Mutating a minibinder against ribosomal protein uS7c

The target is the small ribosomal subunit protein uS7c from Thalassiosira pseudonana: MSRRNISKKRFPKADPTYNSYLVSLLVTRILKSGKKNLAQNIVNSAFDIIKSKTNEDPLVIFEKAIRNASPVVEVKARRIGGSTYQVPIEVSSFRATNLALRWIIQYSRQRVGRTMSIKLASEIIDTANDIGNTIKKKEETHKMADANKAFAHFRY

The starting design is a minibinder of 92 residues: SVEDKAFDLFQNSKPNLQEMVKNGDKSSTFKVTVDGKVYTVKATLDDVYYEAPKDIRYHIFYLEGVIEGKKVSAEVTLDSNGNLEIPFIKIQ

Backbone model:
């Protein structure tokens, strides 16, 4: 039997290959089935492809892709005075990182390519170069917030 | 307006989403009442992630329904403290 482990926080371990928390998050999110070894192999292969194509450290490229894809603002629907407004709010670093990861994985899957490793590598490289569908999604998120900036005083 | 009704529809879906989390459901179709009228909502679980420092789990659902002949949808976040966030409502 077990005590609840609520006082023992569970943190994702740094990725064993690149010793990076961000890579560990990518591995855990790439396959929802919990097949960690397969997910790790996909990510490792994608990083090998990034190294081959860019001749740069793939961890640095991935970290740049996350920074480029991380939104700083988004809208939140709020009901105020009987009407619904899209209110711009700042995005926390935790949420921004998770959105960036989610978008990178999502738009990788939508790419044409033989393997997930090839698709993931291509999306990461594009995102690091500030182009592609992940960046378009970030830009769309910012445009929505900017279009509604008149409602910023409704944050509370 | 359709946007106002869609917000209420998705906000009133919170108990159904909480039940989906409790039961481990990945998709569900349920009925939700807004201003005395019953609507059908389809919910799909898109993602789950955990913020370990704060001990908060997040479930991201895609919700859709029909109001006045228009498709309404939103990607919402339910956290383990019971907060529901609706960032954007799409009306088609």
């Amino acid at each position: 039997m077990s005590r609840r482990n609520i006082s023992k926080k569970r943190f994702p371990k740094a990725d064993p290959t690149y010793n990076s928390y961000l890579v560990s998050l990518l591995v855990t999110r790439i396959l929802k089935s919990g097949k960690k070894n397969l997910a790790q192999n996909i990510v490792n292969s994608a990083f090998d492809i990034i190294k081959s194509k860019t001749n740069e450290d793939p961890l640095v490229i991935f970290e740049k892709a996350i920074r480029n894809a991380s939104p700083v603002v988004e809208v939140k629907a709020r009901r105020i005075g009987g009407s619904t407004y899209q209110v711009p709010i700042e995005v926390s670093s935790f949420r921004a990182t998770n959105l960036a990861l989610r978008w990178i994985i999502q738009y990788s899957r939508q790419r044409v390519g033989r393997t997930m490793s090839i698709k993931l590598a291509s999306e990461i490289i594009d995102t690091a170069n500030d182009i592609g569908n992940t960046i378009k999604k970030k830009e769309e998120t910012h445009k929505m917030a900017d279009a509604n900036k008149a409602f910023a005083h409704f944050r509370y | 307006s359709v946007e106002d009704k869609a917000f209420d529809l998705f906000q009133n879906s919170k108990p159904n989403l909480q039940e989906m989390v409790k039961n481990g459901d990945k998709s569900s179709t349920f009925k939700v009442t807004v201003d005395g009228k019953v609507y059908t909502v389809k919910a799909t679980l898109d993602d789950v992630y955990y913020e370990a420092p704060k001990d908060i789990r997040y479930h991201i659902f895609y919700l859709e329904g029909v109001i006045e002949g228009k498709k309404v949808s939103a990607e919402v976040t339910l956290d383990s403290n019971g907060n529901l966030e609706i960032p954007f409502i799409k009306i088609q």

The site includes target strands bearing K76, A77, R79 and T84, a helical surface bearing F94, N98 and R102, and a loop bearing F11. The binder's first helix and fifth strand meet the target strands, while its middle strands face the helical surface. Structures and outcomes alike are computed, with nothing measured in a lab. Each variant is made from the best design so far, the incumbent, and compared with it.

The first mutation is D46M, in the binder's second strand, where the aspartate forms a salt bridge with target R102 and a backbone hydrogen bond to target K32. Once it is made, the binder is predicted to grip about as tightly as the incumbent does. Methionine only grazes R102, which suggests that the old contacts are dispensable. The starting design stays.

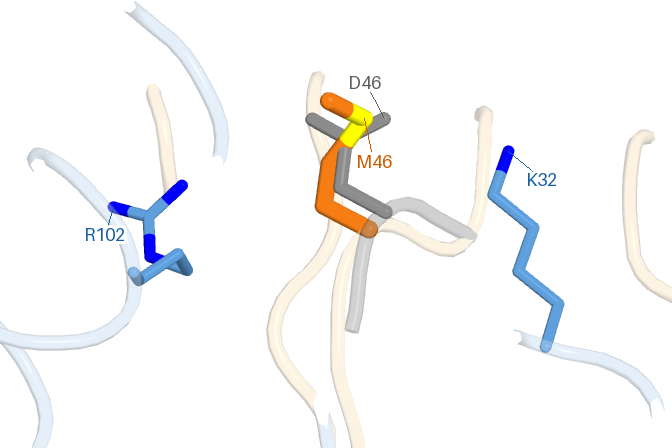
D46M beside target K32 and R102, with the old side chain in gray, the new one in orange and target residues in blue. In every panel, a dashed line is a polar contact in that particular model; a bond that most other predictions lack is treated as absent in the text.

Y50N, on the same strand, replaces a tyrosine that only brushes target R10 and F94. Should it be adopted, the target is expected to be held more weakly. The variant cannot be placed reliably on the target. Such light contacts do not explain the loss, though the ring may support the binder's own fold.

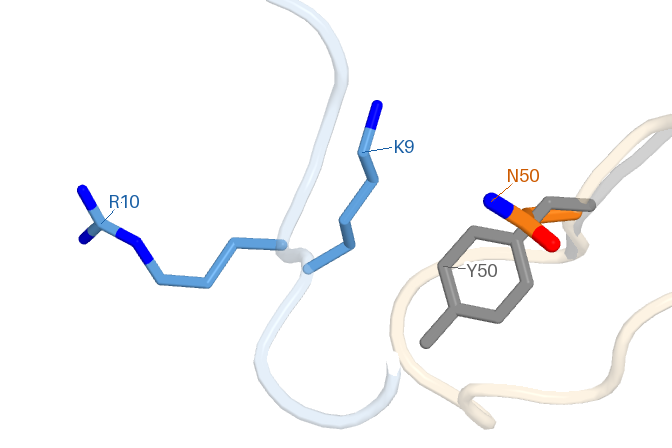
Y50N with target K9 and R10.

F7Q changes a phenylalanine in the first helix that rests against target A77, R79 and T84. It greatly weakens predicted binding. No dependable bound arrangement emerges, plausibly because a flexible, polar glutamine cannot replace a broad ring on this surface.

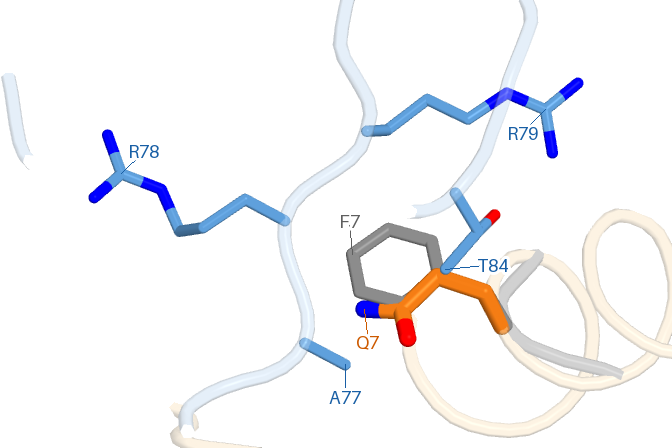
F7Q, laid onto the earlier design's pose, with target A77, R78, R79 and T84.

D4E lengthens a first-helix aspartate that pairs with target R79 and hydrogen bonds to both the backbone and side chain of target T84. In silico, it should lower affinity sharply. The variant's position on the target is uncertain. Since the charge is unchanged, side-chain length probably matters here.

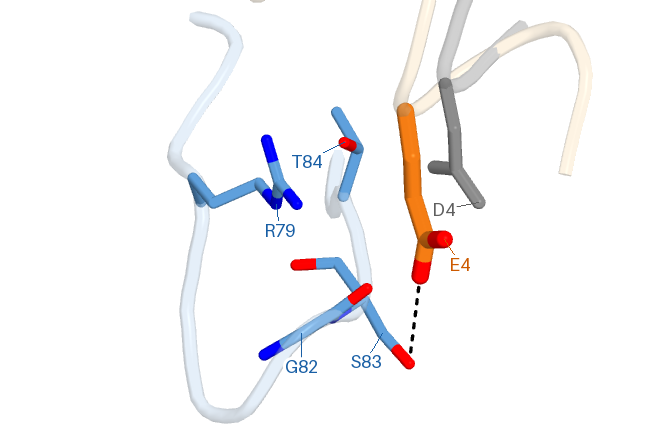
D4E with target R79, G82, S83 and T84.

A52V enlarges a binder loop alanine that lies against target F11. Once it is made, the binder is expected to grip more loosely than the incumbent does. The modelled complex is too uncertain to show why, and alanine stays.

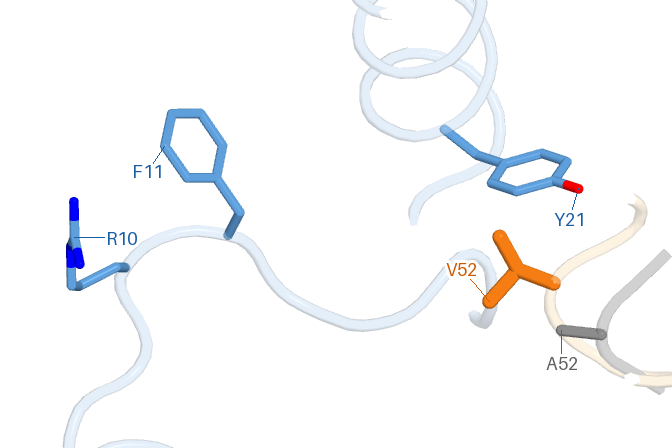
A52V with target R10, F11 and Y21.

E3L replaces a first-helix glutamate that leans on target T84. Should it be adopted, the target is predicted to be held far more tightly. Leucine keeps that contact and also reaches target Q86, and a nonpolar side chain likely covers their carbon atoms more favorably than a charged one. Elsewhere, binder D47 meets target R102, binder F88 meets target V75 and binder E85 pairs with target K76, while binder D4 loses its salt bridge. The E3L variant becomes the incumbent.

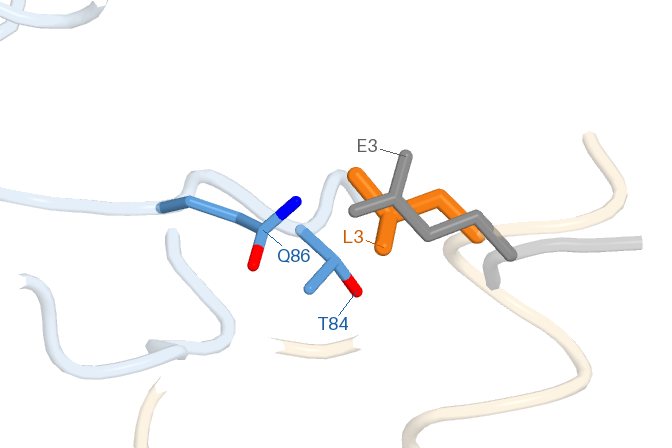
E3L with target T84 and Q86.

E51L makes the same exchange in the second strand, where the glutamate sits against target F94. It weakens modelled binding. Leucine still touches F94, so the contacts leave the loss unexplained.

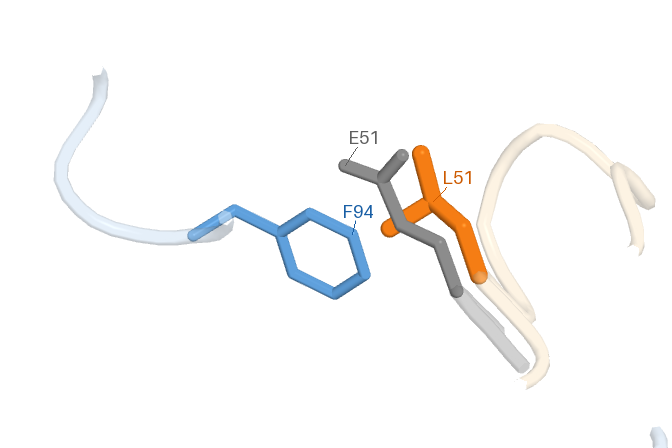
E51L with target F94.

E51V swaps that glutamate beside target F94 for a shorter, branched residue. In silico, it should lower affinity. Valine keeps the contact, and binder K54 joins it on F94, but binder Y49 leaves that ring and binder D46 loses its salt bridge with target R102. Both nonpolar replacements do worse, perhaps because an acid suits this generally basic site. E51 stays.

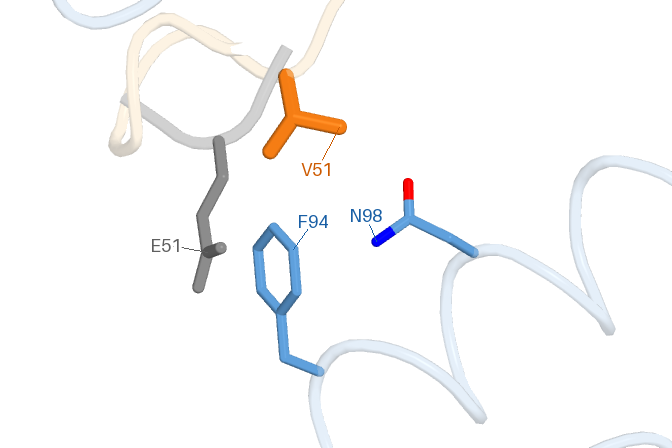
E51V with target F94 and N98.

A52T puts threonine in place of the loop alanine that touches target F11. Once it is made, the binder should grip about as tightly as the incumbent does, by prediction. Threonine makes no lasting contact with the target, so this position's contact with F11 appears optional. The mutation is not kept.

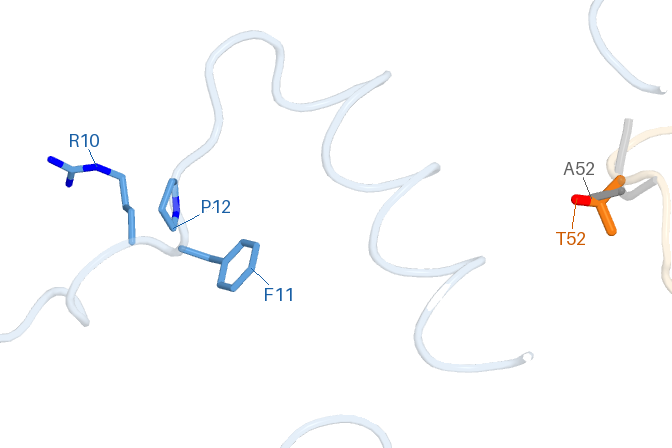
A52T with target R10, F11 and P12.

D4E is now made alongside L3, where the aspartate has its hydrogen bonds to target T84 and a backbone hydrogen bond to target R79. Should it be adopted, the target is expected to be held more weakly. Glutamate lies against target S83 and T84 and still bonds to the T84 backbone, but loses the bonds to the T84 side chain and to R79. Its extra carbon probably spoils the geometry.

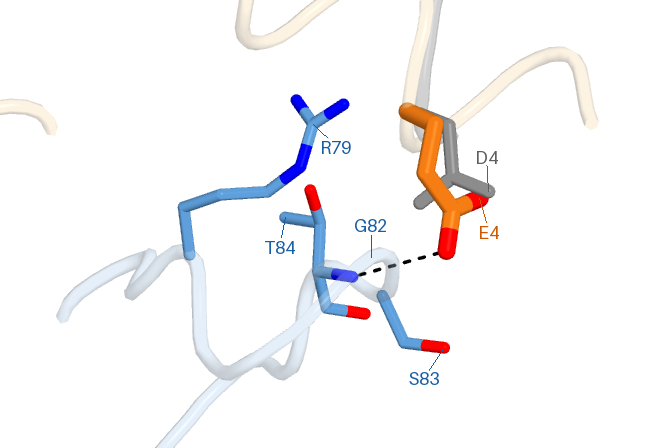
D4E with target R79, G82, S83 and T84.

T77Q lengthens a threonine in the fourth strand that scarcely reaches target R95. It improves predicted binding. Glutamine hydrogen bonds to R95, likely because its amide extends far enough to meet the arginine. The gain comes even though binder D46 and I60 lose contacts with target R102 and binder E85 loses its salt bridge with target K76. E3L+T77Q becomes the incumbent.

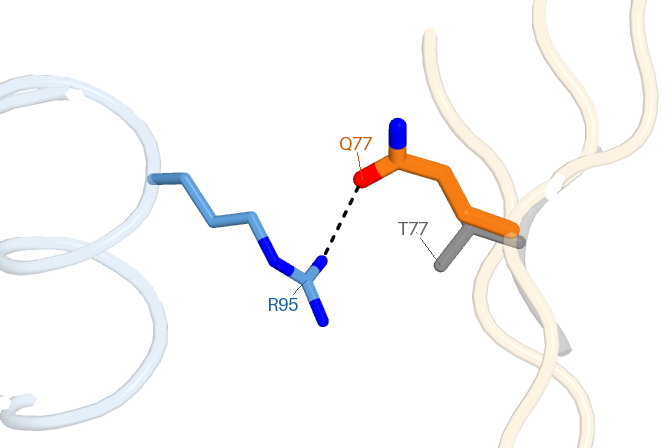
T77Q with target R95.

D4Y puts a ring in place of the aspartate that hydrogen bonds to target R79 and T84. In silico, it should lower affinity. Tyrosine keeps the backbone bond to R79 and spreads over target R79, G82 and S83, but gives up the bonds to T84. Binder Y50 also gains contact with target R10, and binder E85 regains its salt bridge. As with glutamate, added surface seems a poor trade for well-placed hydrogen bonds.

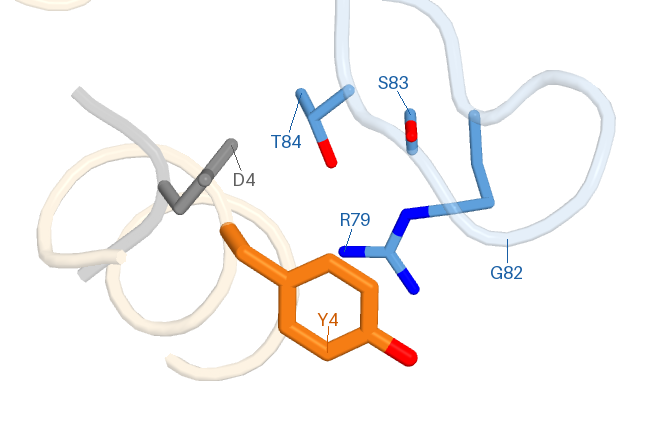
D4Y with target R79, G82, S83 and T84.

F7Y adds a hydroxyl to the ring that covers target A77, R79 and T84. Once it is made, the binder is predicted to grip about as tightly as the incumbent does. Tyrosine keeps those contacts and adds target R78, while binder I60 returns to target R102 and binder E85 pairs with target K76. The ring seems to be what counts, and F7 is retained.

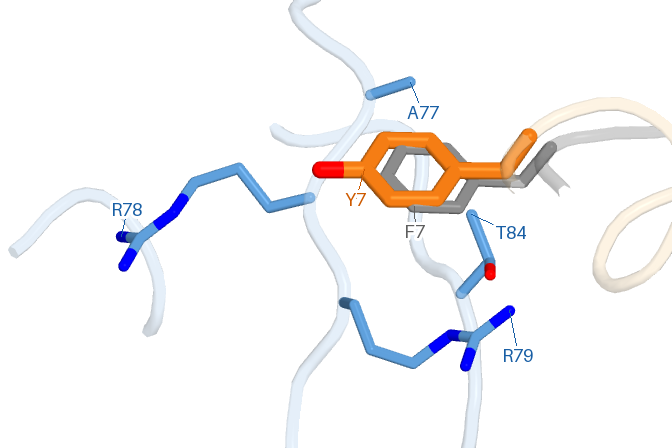
F7Y with target A77, R78, R79 and T84.

F7Q, now made on E3L+T77Q, exchanges the same ring over target A77, R79 and T84 for an amide. Should it be adopted, the target is expected to be held far more weakly. Glutamine touches only T84, and a new contact between binder P53 and target F11 does not compensate. This supports the idea that covering A77 and R79 takes a broad ring.

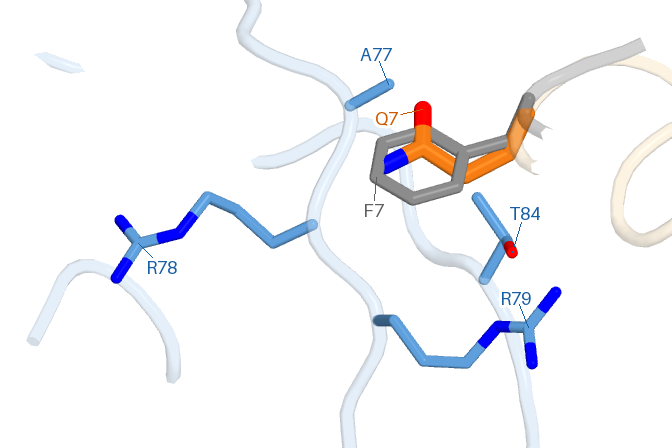
F7Q with target A77, R78, R79 and T84.

P87G changes a loop proline, just past the fifth strand, whose backbone hydrogen bonds to that of target A77. It improves computed binding. Glycine itself only skims target V75, K76, A77 and Q86. Elsewhere, binder F7 reaches target R78, binder Y49 bonds to target R95 and leaves target R29, and binder E75 comes near the like-charged target E74. A more flexible backbone may let the surrounding interface settle. E3L+T77Q+P87G becomes the incumbent.

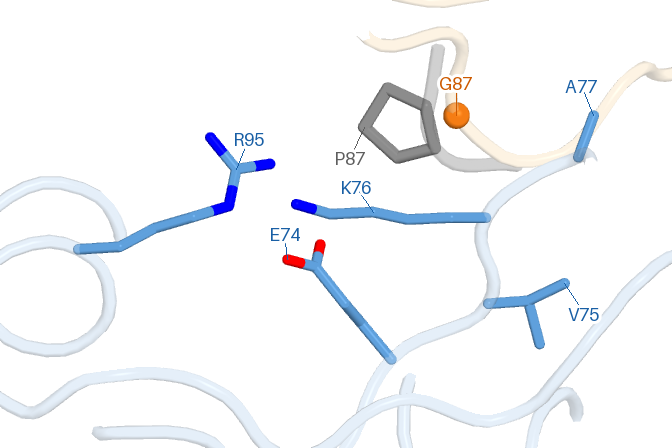
P87G with target E74, V75, K76, A77 and R95.

A52P places proline where the loop alanine meets target F11. In silico, it should leave affinity about the same. Proline only brushes target Y21, again suggesting that the F11 contact adds little. With threonine and proline both tolerated, bulk alone cannot explain the result for valine, which comes from a different background. A52 stays.

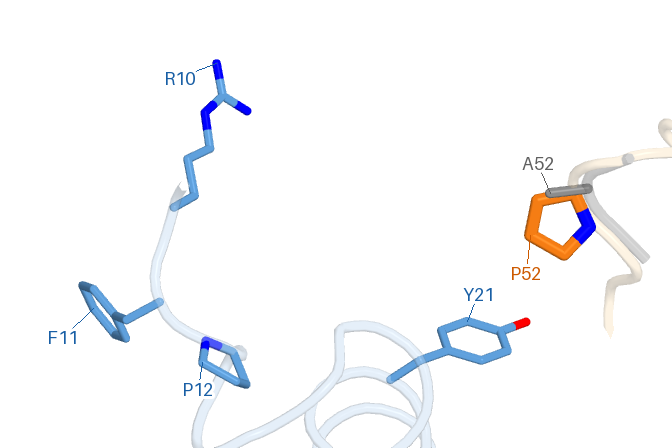
A52P with target R10, F11, P12 and Y21.

F88Y adds a hydroxyl to a loop phenylalanine that nestles against target V75, Q86 and M144 and shares a backbone hydrogen bond with V75. Once it is made, the binder is expected to grip about as tightly as the incumbent does. Tyrosine preserves all these contacts, while binder A52 slips off target F11. The hydroxyl appears to add nothing, and the incumbent stands.

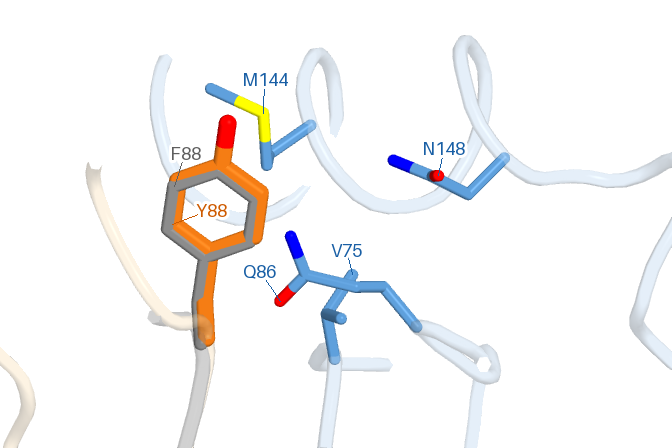
F88Y with target V75, Q86, M144 and N148.

The best design overall carries E3L+T77Q+P87G and is predicted to bind far better than the start, through a confidently modelled interface: SVLDKAFDLFQNSKPNLQEMVKNGDKSSTFKVTVDGKVYTVKATLDDVYYEAPKDIRYHIFYLEGVIEGKKVSAEVQLDSNGNLEIGFIKIQ

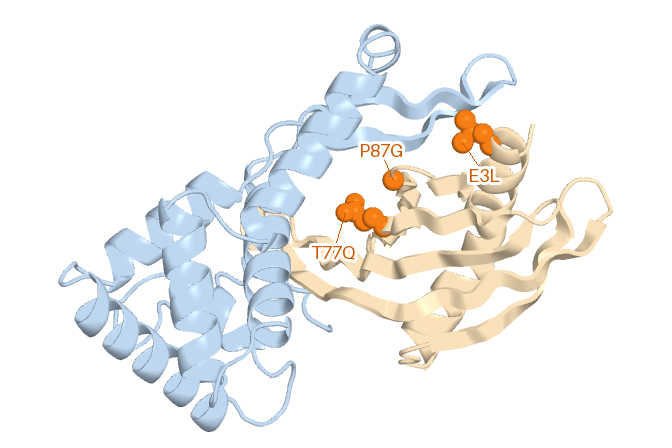
The whole final complex, with the target in pale blue, the binder in pale orange and the side chains that differ from the start as orange spheres.

Against the target's strands, the predictions favor a binder helix with leucine at position 3 to cover T84 and Q86, a short aspartate at 4 to hydrogen bond with T84, and an aromatic ring at 7 over A77 and R79. Beside it, they favor glycine over proline at 87, flanked by binder I86 and F88, whose backbones pair with target A77 and V75. Phenylalanine and tyrosine serve about equally at 7 and 88.

Against the target's helical surface, they favor glutamine at binder position 77 to reach R95, glutamate at 51 beside F94, and keeping tyrosine at 50. Binder position 46 tolerates methionine, and 52 tolerates threonine or proline. The changes they disfavor are glutamine at 7, glutamate or tyrosine at 4, leucine or valine at 51 and, at least in the starting design, asparagine at 50 and valine at 52.